The target is the LysM peptidoglycan-binding domain-containing protein from Oceanithermus sp.

Target sequence: MKTFALGVLLVLGGALAGSYRVQPGDTLWRIAVSHDVDLTVLLLLNPEAAGGLKAGTELRLPERHRVAKGETLWRIARRYGTDVATLKRLNGLQSDALAVGQELWVPPAPAASASLCRPLRRFR

Starting minibinder: MEESEEGRRRRRRRLRREEREQMKRFIRVLATIMLEAGYSKEEVKEYLFRMLKDMGFFDSEMKRFVKRLLRRQ

Co-folded model of the target and the binder:
């Protein structure tokens, strides 16, 4: 009998991490299919996986973002703790132009403890 | 109303082409990253061939694509 999880919805674990811990025998292809993410975007977010996955490492999973009216790549980049160049690379964009309703691949949103002050990592 | 056999074959061919083009994009990015990380062209080729075999995409078309790609790098 499967319990109702006692009102503690375990969805927090997966969504909170924004990542996936590599299991023995995993491939980027299977991970991309099982999480419904673009294989190339998955690689671009995790370039250290080029040449092979190591079990136990964490992969950053891309998310989908639908462009709202008035949004720019700059605002979306700030929201997701990244930059315009990265968004363009992930999505194969040639210009900054966006259409309302356009879907973009974005890096996972920063953890709650990580503010949108992305420069902290760059000052090390 | 059931899709004709020719319609099913055409749909399968279209899906395979799309999947192949996605794989080629992936291979271009992967090869670029590996070369920038210092892997030799031979190491990249061997890795890509092994990966394609494991994924079921290894055939003469993809073999030629990989060889052409690495020749241009």

All structures and outcomes here are computed rather than measured, with binding predicted from a model's assessment of the interface.

## Mutant 1: Q73M

Q73M is predicted to be harmless but brings no gain, so the starting design stays. Neither glutamine nor methionine at the binder's C-terminus keeps in contact with the target, which probably explains the indifference.

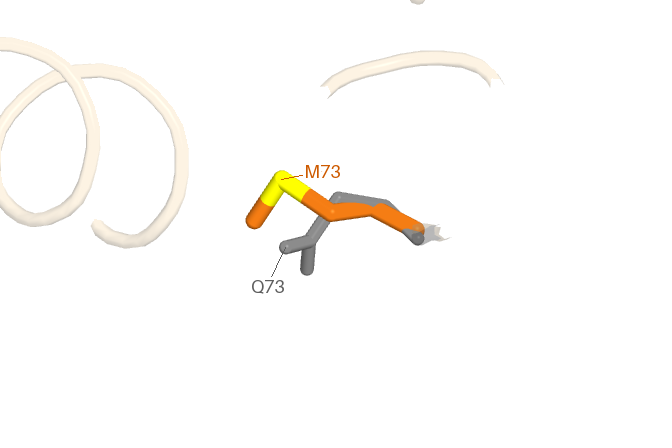
Q73M has no target residue near enough to draw; close-ups show the old side chain in gray, the new one in orange and target residues in blue. Each close-up shows one of several predicted models, with close polar atoms joined by dashes; a bond that most other predictions lack is treated as absent in the text.

## Mutant 2: L30V/M55N

L30V/M55N ranks far lower than the starting design and is dropped. Binder Leu30 originally rests against target Leu43 and Ala50, and binder Met55 against target Trp29. The mutant cannot be placed reliably, so its contacts are unknown. Trimming two hydrophobic contacts at once may be the cause, but neither edit can be singled out.

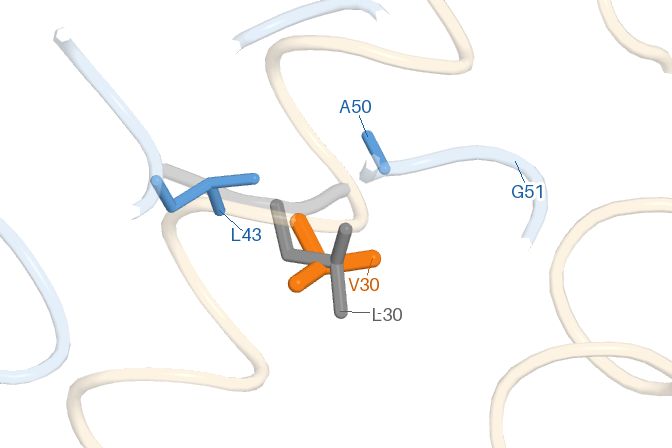
L30V is shown with target Leu43, Ala50 and Gly51.

## Mutant 3: M23F

With M23F, the binder is predicted to bind more weakly, so Met23 stays. Both side chains lie against target Trp29, and the contacts do not explain the loss. Flexible methionine may fit the indole better than a rigid ring does.

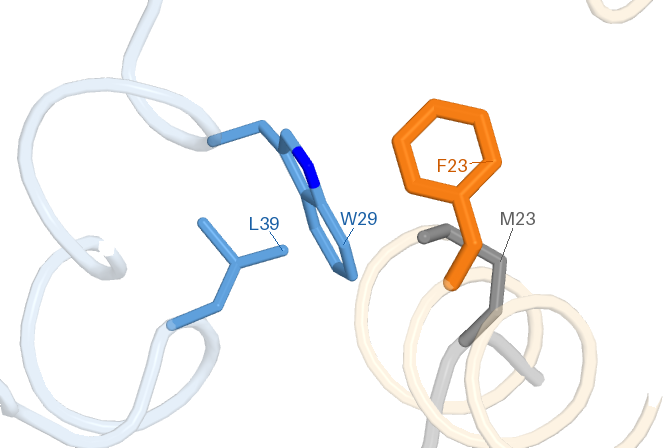
M23F is shown beside target Trp29 and Leu39.

## Mutant 4: I33L/Y47H

I33L/Y47H ranks higher and becomes the best design so far. On the binder's first helix, Leu33 covers target Leu43, Pro47 and Ala50, as isoleucine did. On the second, Tyr47 leaned on target Gly51, whereas His47 hydrogen-bonds to the backbone of target Ala50. Small residues leave backbone accessible, which may suit a compact polar ring, although leucine's shape could also contribute.

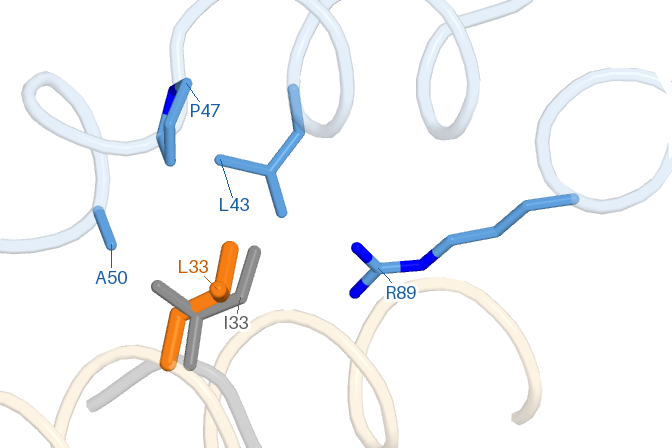
I33L is shown with target Leu43, Pro47, Ala50 and Arg89.

## Mutant 5: R25N/L33I

R25N/L33I is predicted to be harmful relative to the best design so far and is not kept. Binder Asn25 loses the contact arginine made with target Thr40. The restored Ile33 meets the same target residues as leucine, and binder His47 gains a contact with target Gly51. Either the shorter reach at 25 or the changed branching at 33 could be responsible.

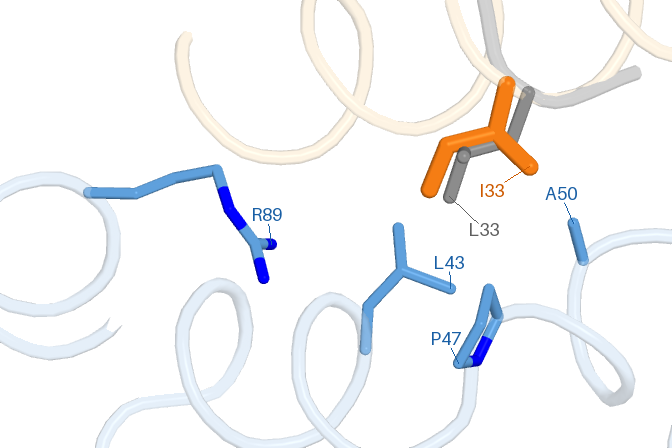
L33I is shown with target Leu43, Pro47, Ala50 and Arg89.

## Mutant 6: F26I

The F26I mutant is predicted to bind far more weakly and is discarded. Phe26, on the binder's first helix, spans target Leu28, Leu39, Thr40 and Leu43. With isoleucine, no dependable bound arrangement emerges. Hydrophobicity alone seems insufficient, and this leucine-rich patch probably needs the ring's breadth and reach.

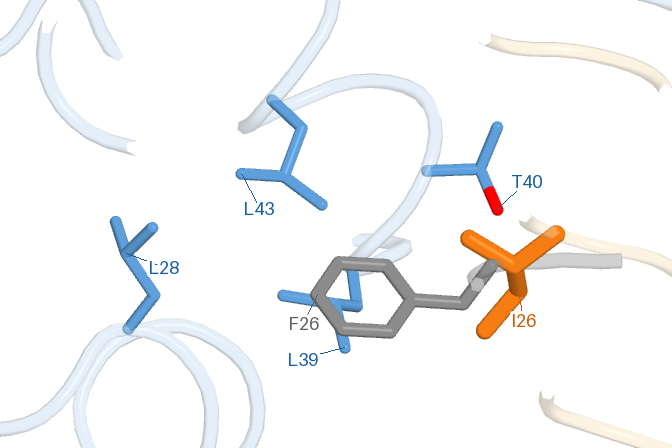
F26I is shown among target Leu28, Leu39, Thr40 and Leu43.

## Mutant 7: M55D

M55D is predicted to be helpful and is carried forward with I33L/Y47H. Met55, on the binder's second helix, touched only target Trp29. Aspartate keeps that contact, packs against and hydrogen-bonds to target Thr27, and forms a salt bridge with target Arg30. The carboxylate appears to use polar partners that methionine left idle. Binder Glu19 and Gln22 also settle against target Trp29, with Gln22 reaching target Leu39 too.

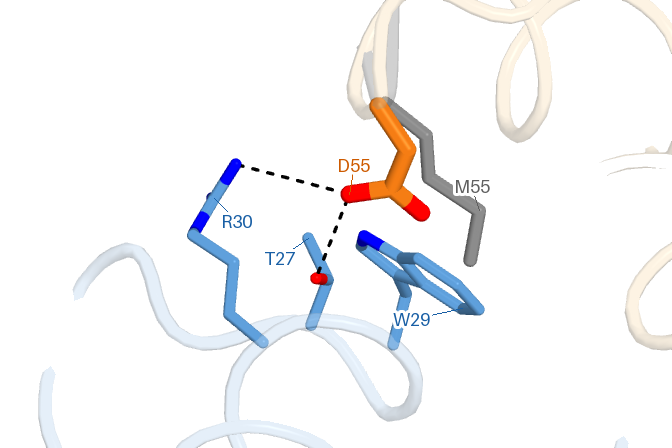
M55D is shown with target Thr27, Trp29 and Arg30, with the old binder laid onto the new pose.

## Mutant 8: L48N

L48N ranks far lower than the best design so far, so Leu48 stays. Neither residue at this second-helix position holds a target contact, yet binder Asp55 loses target Thr27 and binder Met23 loses target Leu39, while binder Arg25 gains target Thr40. Leucine may support the packing of the binder's helices, which a polar asparagine could unsettle.

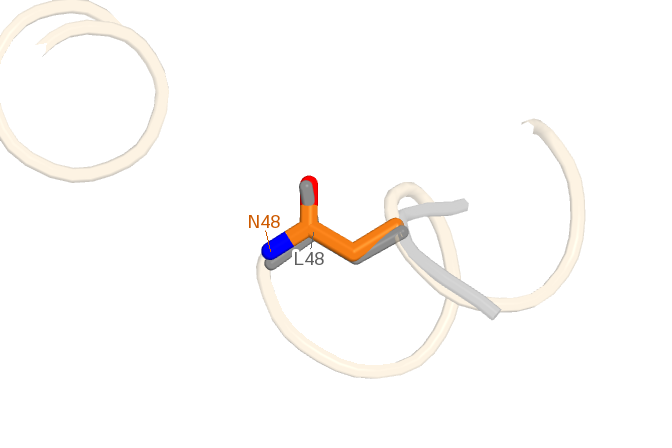
L48N is shown with no target residue close enough to draw.

## Mutant 9: E19L

E19L is predicted to weaken binding and is set aside. Leucine on the first helix still meets target Trp29, but binder Gln22 loses target Trp29 and Leu39, and binder Asp55 loses its salt bridge to target Arg30. The more hydrophobic side chain seems to come at the expense of nearby contacts.

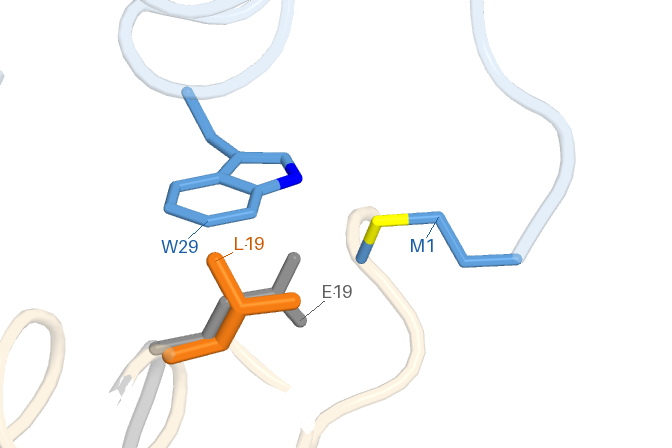
E19L is shown with target Met1 and Trp29.

## Mutant 10: L33F/D55S

L33F/D55S is predicted to be very harmful, and neither edit is kept. Binder Phe33 retains target Pro47 and Ala50 but loses Leu43. Binder Ser55 touches only target Trp29, giving up Thr27 and Arg30. Binder Gln22 also loses its contacts, and the backbone of binder Asp54 no longer hydrogen-bonds to target Arg30. Excess bulk at 33, lost charge at 55 or both could account for the drop.

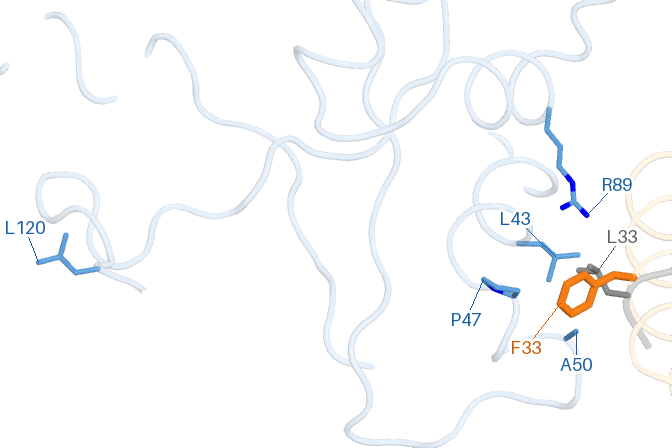
L33F is shown with target Leu43, Pro47, Ala50, Arg89 and Leu120.

## Mutant 11: E43Y/F57L

E43Y/F57L ranks far lower and is dropped. Binder position 43 has no lasting target contact either way, and Leu57 in the binder's loop meets target Trp29 as phenylalanine did. Binder His47 loses target Gly51, while binder Arg25 gains a salt bridge to target Asp38. These modest shifts do not explain so large a fall.

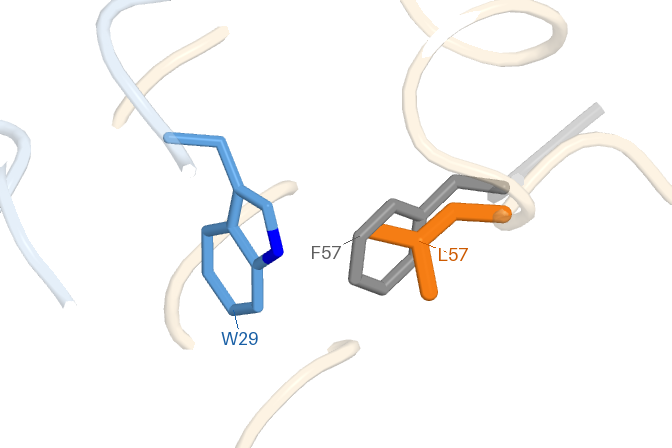
F57L is shown beside target Trp29.

## Mutant 12: R25P/A37T

The R25P/A37T mutant is predicted to bind more weakly and is not kept. Binder position 25 only grazes target Thr40 before and after, and position 37 makes no consistent contact. Binder Gln22 and Met23 both lose target Leu39, and Gln22 also loses target Trp29. Proline may distort the first helix, though threonine is also a poorer helix former than alanine.

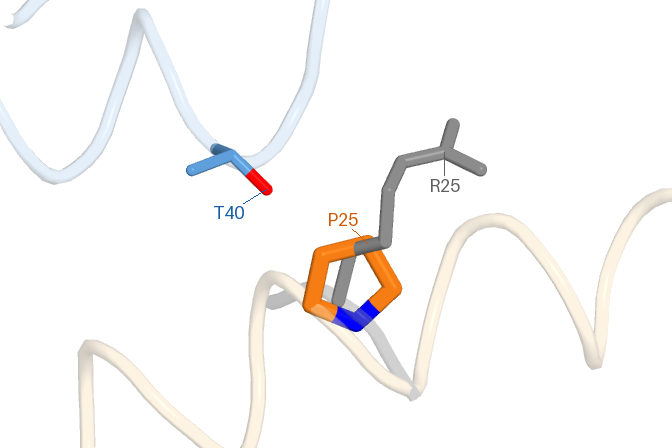
R25P is shown beside target Thr40.

## Mutant 13: M23D/M34W

M23D/M34W ranks far lower, so both methionines stay. Binder Met23 lies against target Trp29 and Leu39, and binder Met34 against target Ala50. The mutant's placement is too uncertain to read contacts from. A charge on a hydrophobic patch and an oversized indole are both plausible causes.

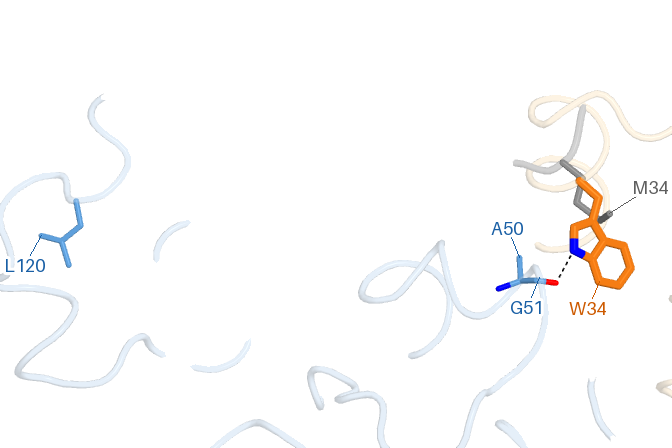
M34W is shown with target Ala50, Gly51 and Leu120.

## Mutant 14: E21R/L30N

The E21R/L30N mutant is predicted to bind more tightly and becomes the best design so far. Binder Asn30 keeps leucine's contacts with target Leu43 and Ala50 and adds a hydrogen bond to the Ala50 backbone. Binder Arg25 gains a salt bridge to target Asp38, and binder Met34 reaches target Gly51. The new hydrogen bond is a plausible cause, but Arg21, which like glutamate holds no target contact, may help indirectly.

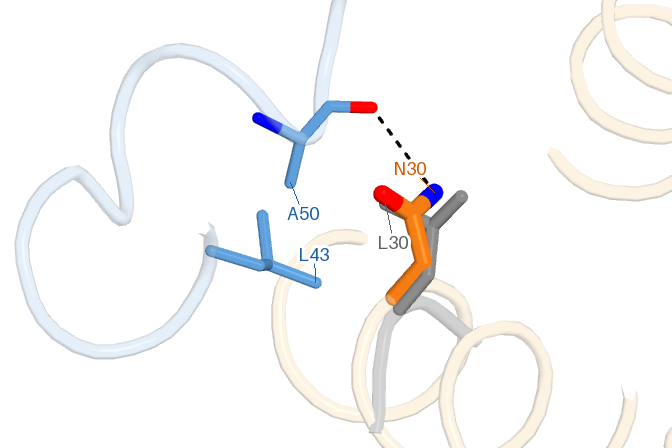
L30N is shown with target Leu43 and Ala50.

## Mutant 15: F26I/F57L

F26I/F57L is predicted to be strongly harmful and is discarded. Binder Ile26 keeps only target Leu39, losing Leu28, Leu43 and a backbone hydrogen bond to Thr40. Binder Leu57 slips off target Trp29, and the binder's Arg25 salt bridge and Asn30 hydrogen bond disappear. F26I alone already ranked far lower, so the share of F57L is unclear.

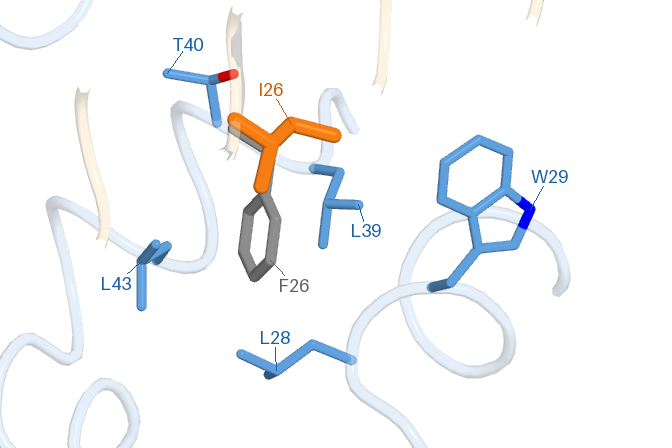
F26I is shown with target Leu28, Trp29, Leu39, Thr40 and Leu43.

## Mutant 16: N30Q/H47D

N30Q/H47D ranks far lower and is not kept. Both hydrogen bonds to the backbone of target Ala50 vanish. Binder Gln30 still touches Ala50 but loses target Leu43, and binder Asp47 only brushes target Gly51. Glutamine may be too long, and aspartate cannot normally donate a hydrogen bond to a backbone carbonyl, so either edit could matter.

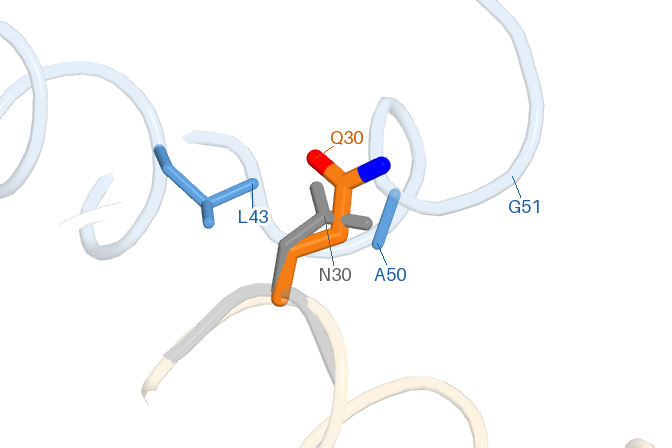
N30Q is shown with target Leu43, Ala50 and Gly51.

## The final design

The best design overall is mutant 14, which carries E21R/L30N/I33L/Y47H/M55D. It ranks far higher than the start, and its interface is predicted with confidence.

Final sequence: MEESEEGRRRRRRRLRREERRQMKRFIRVNATLMLEAGYSKEEVKEHLFRMLKDDGFFDSEMKRFVKRLLRRQ

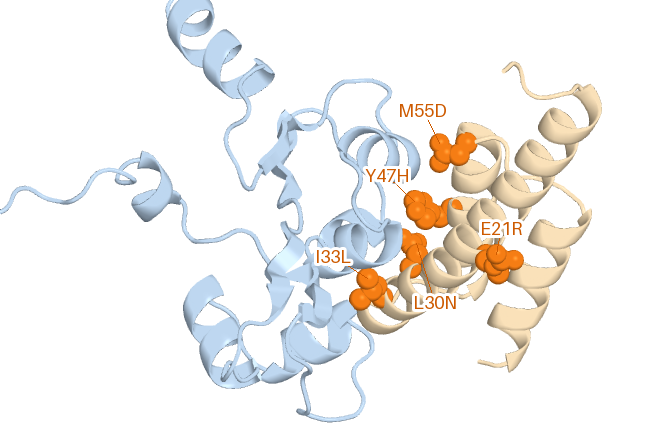
The final complex shows the target in pale blue, the binder in pale orange and side chains that differ from the start as orange spheres.

## What the target wants

The predictions favor a hydrophobic helix face over target Leu39 and Leu43, with aromatic Phe26 and aliphatic Val29 and Leu33 on the binder, and Met34 extending to target Ala50 and Gly51. At that edge they favor compact polar residues, binder Asn30 and His47, which hydrogen-bond to the target's Ala50 backbone, though each arrived alongside another edit.

Around target Trp29, they favor binder Glu19, Met23 and Asp55, with Gln22 and Phe57 also in contact. Asp55 hydrogen-bonds to target Thr27, but its salt bridge to target Arg30 is absent from the final model, where binder Arg25 pairs with target Asp38.

Single edits argue against binder Ile26, Phe23, Leu19 and Asn48, the last despite making no steady target contact. With less certainty, because they come from paired edits, the predictions also disfavor proline at 25, aspartate at 23 or 47, glutamine at 30, and large aromatic rings at 33 or 34.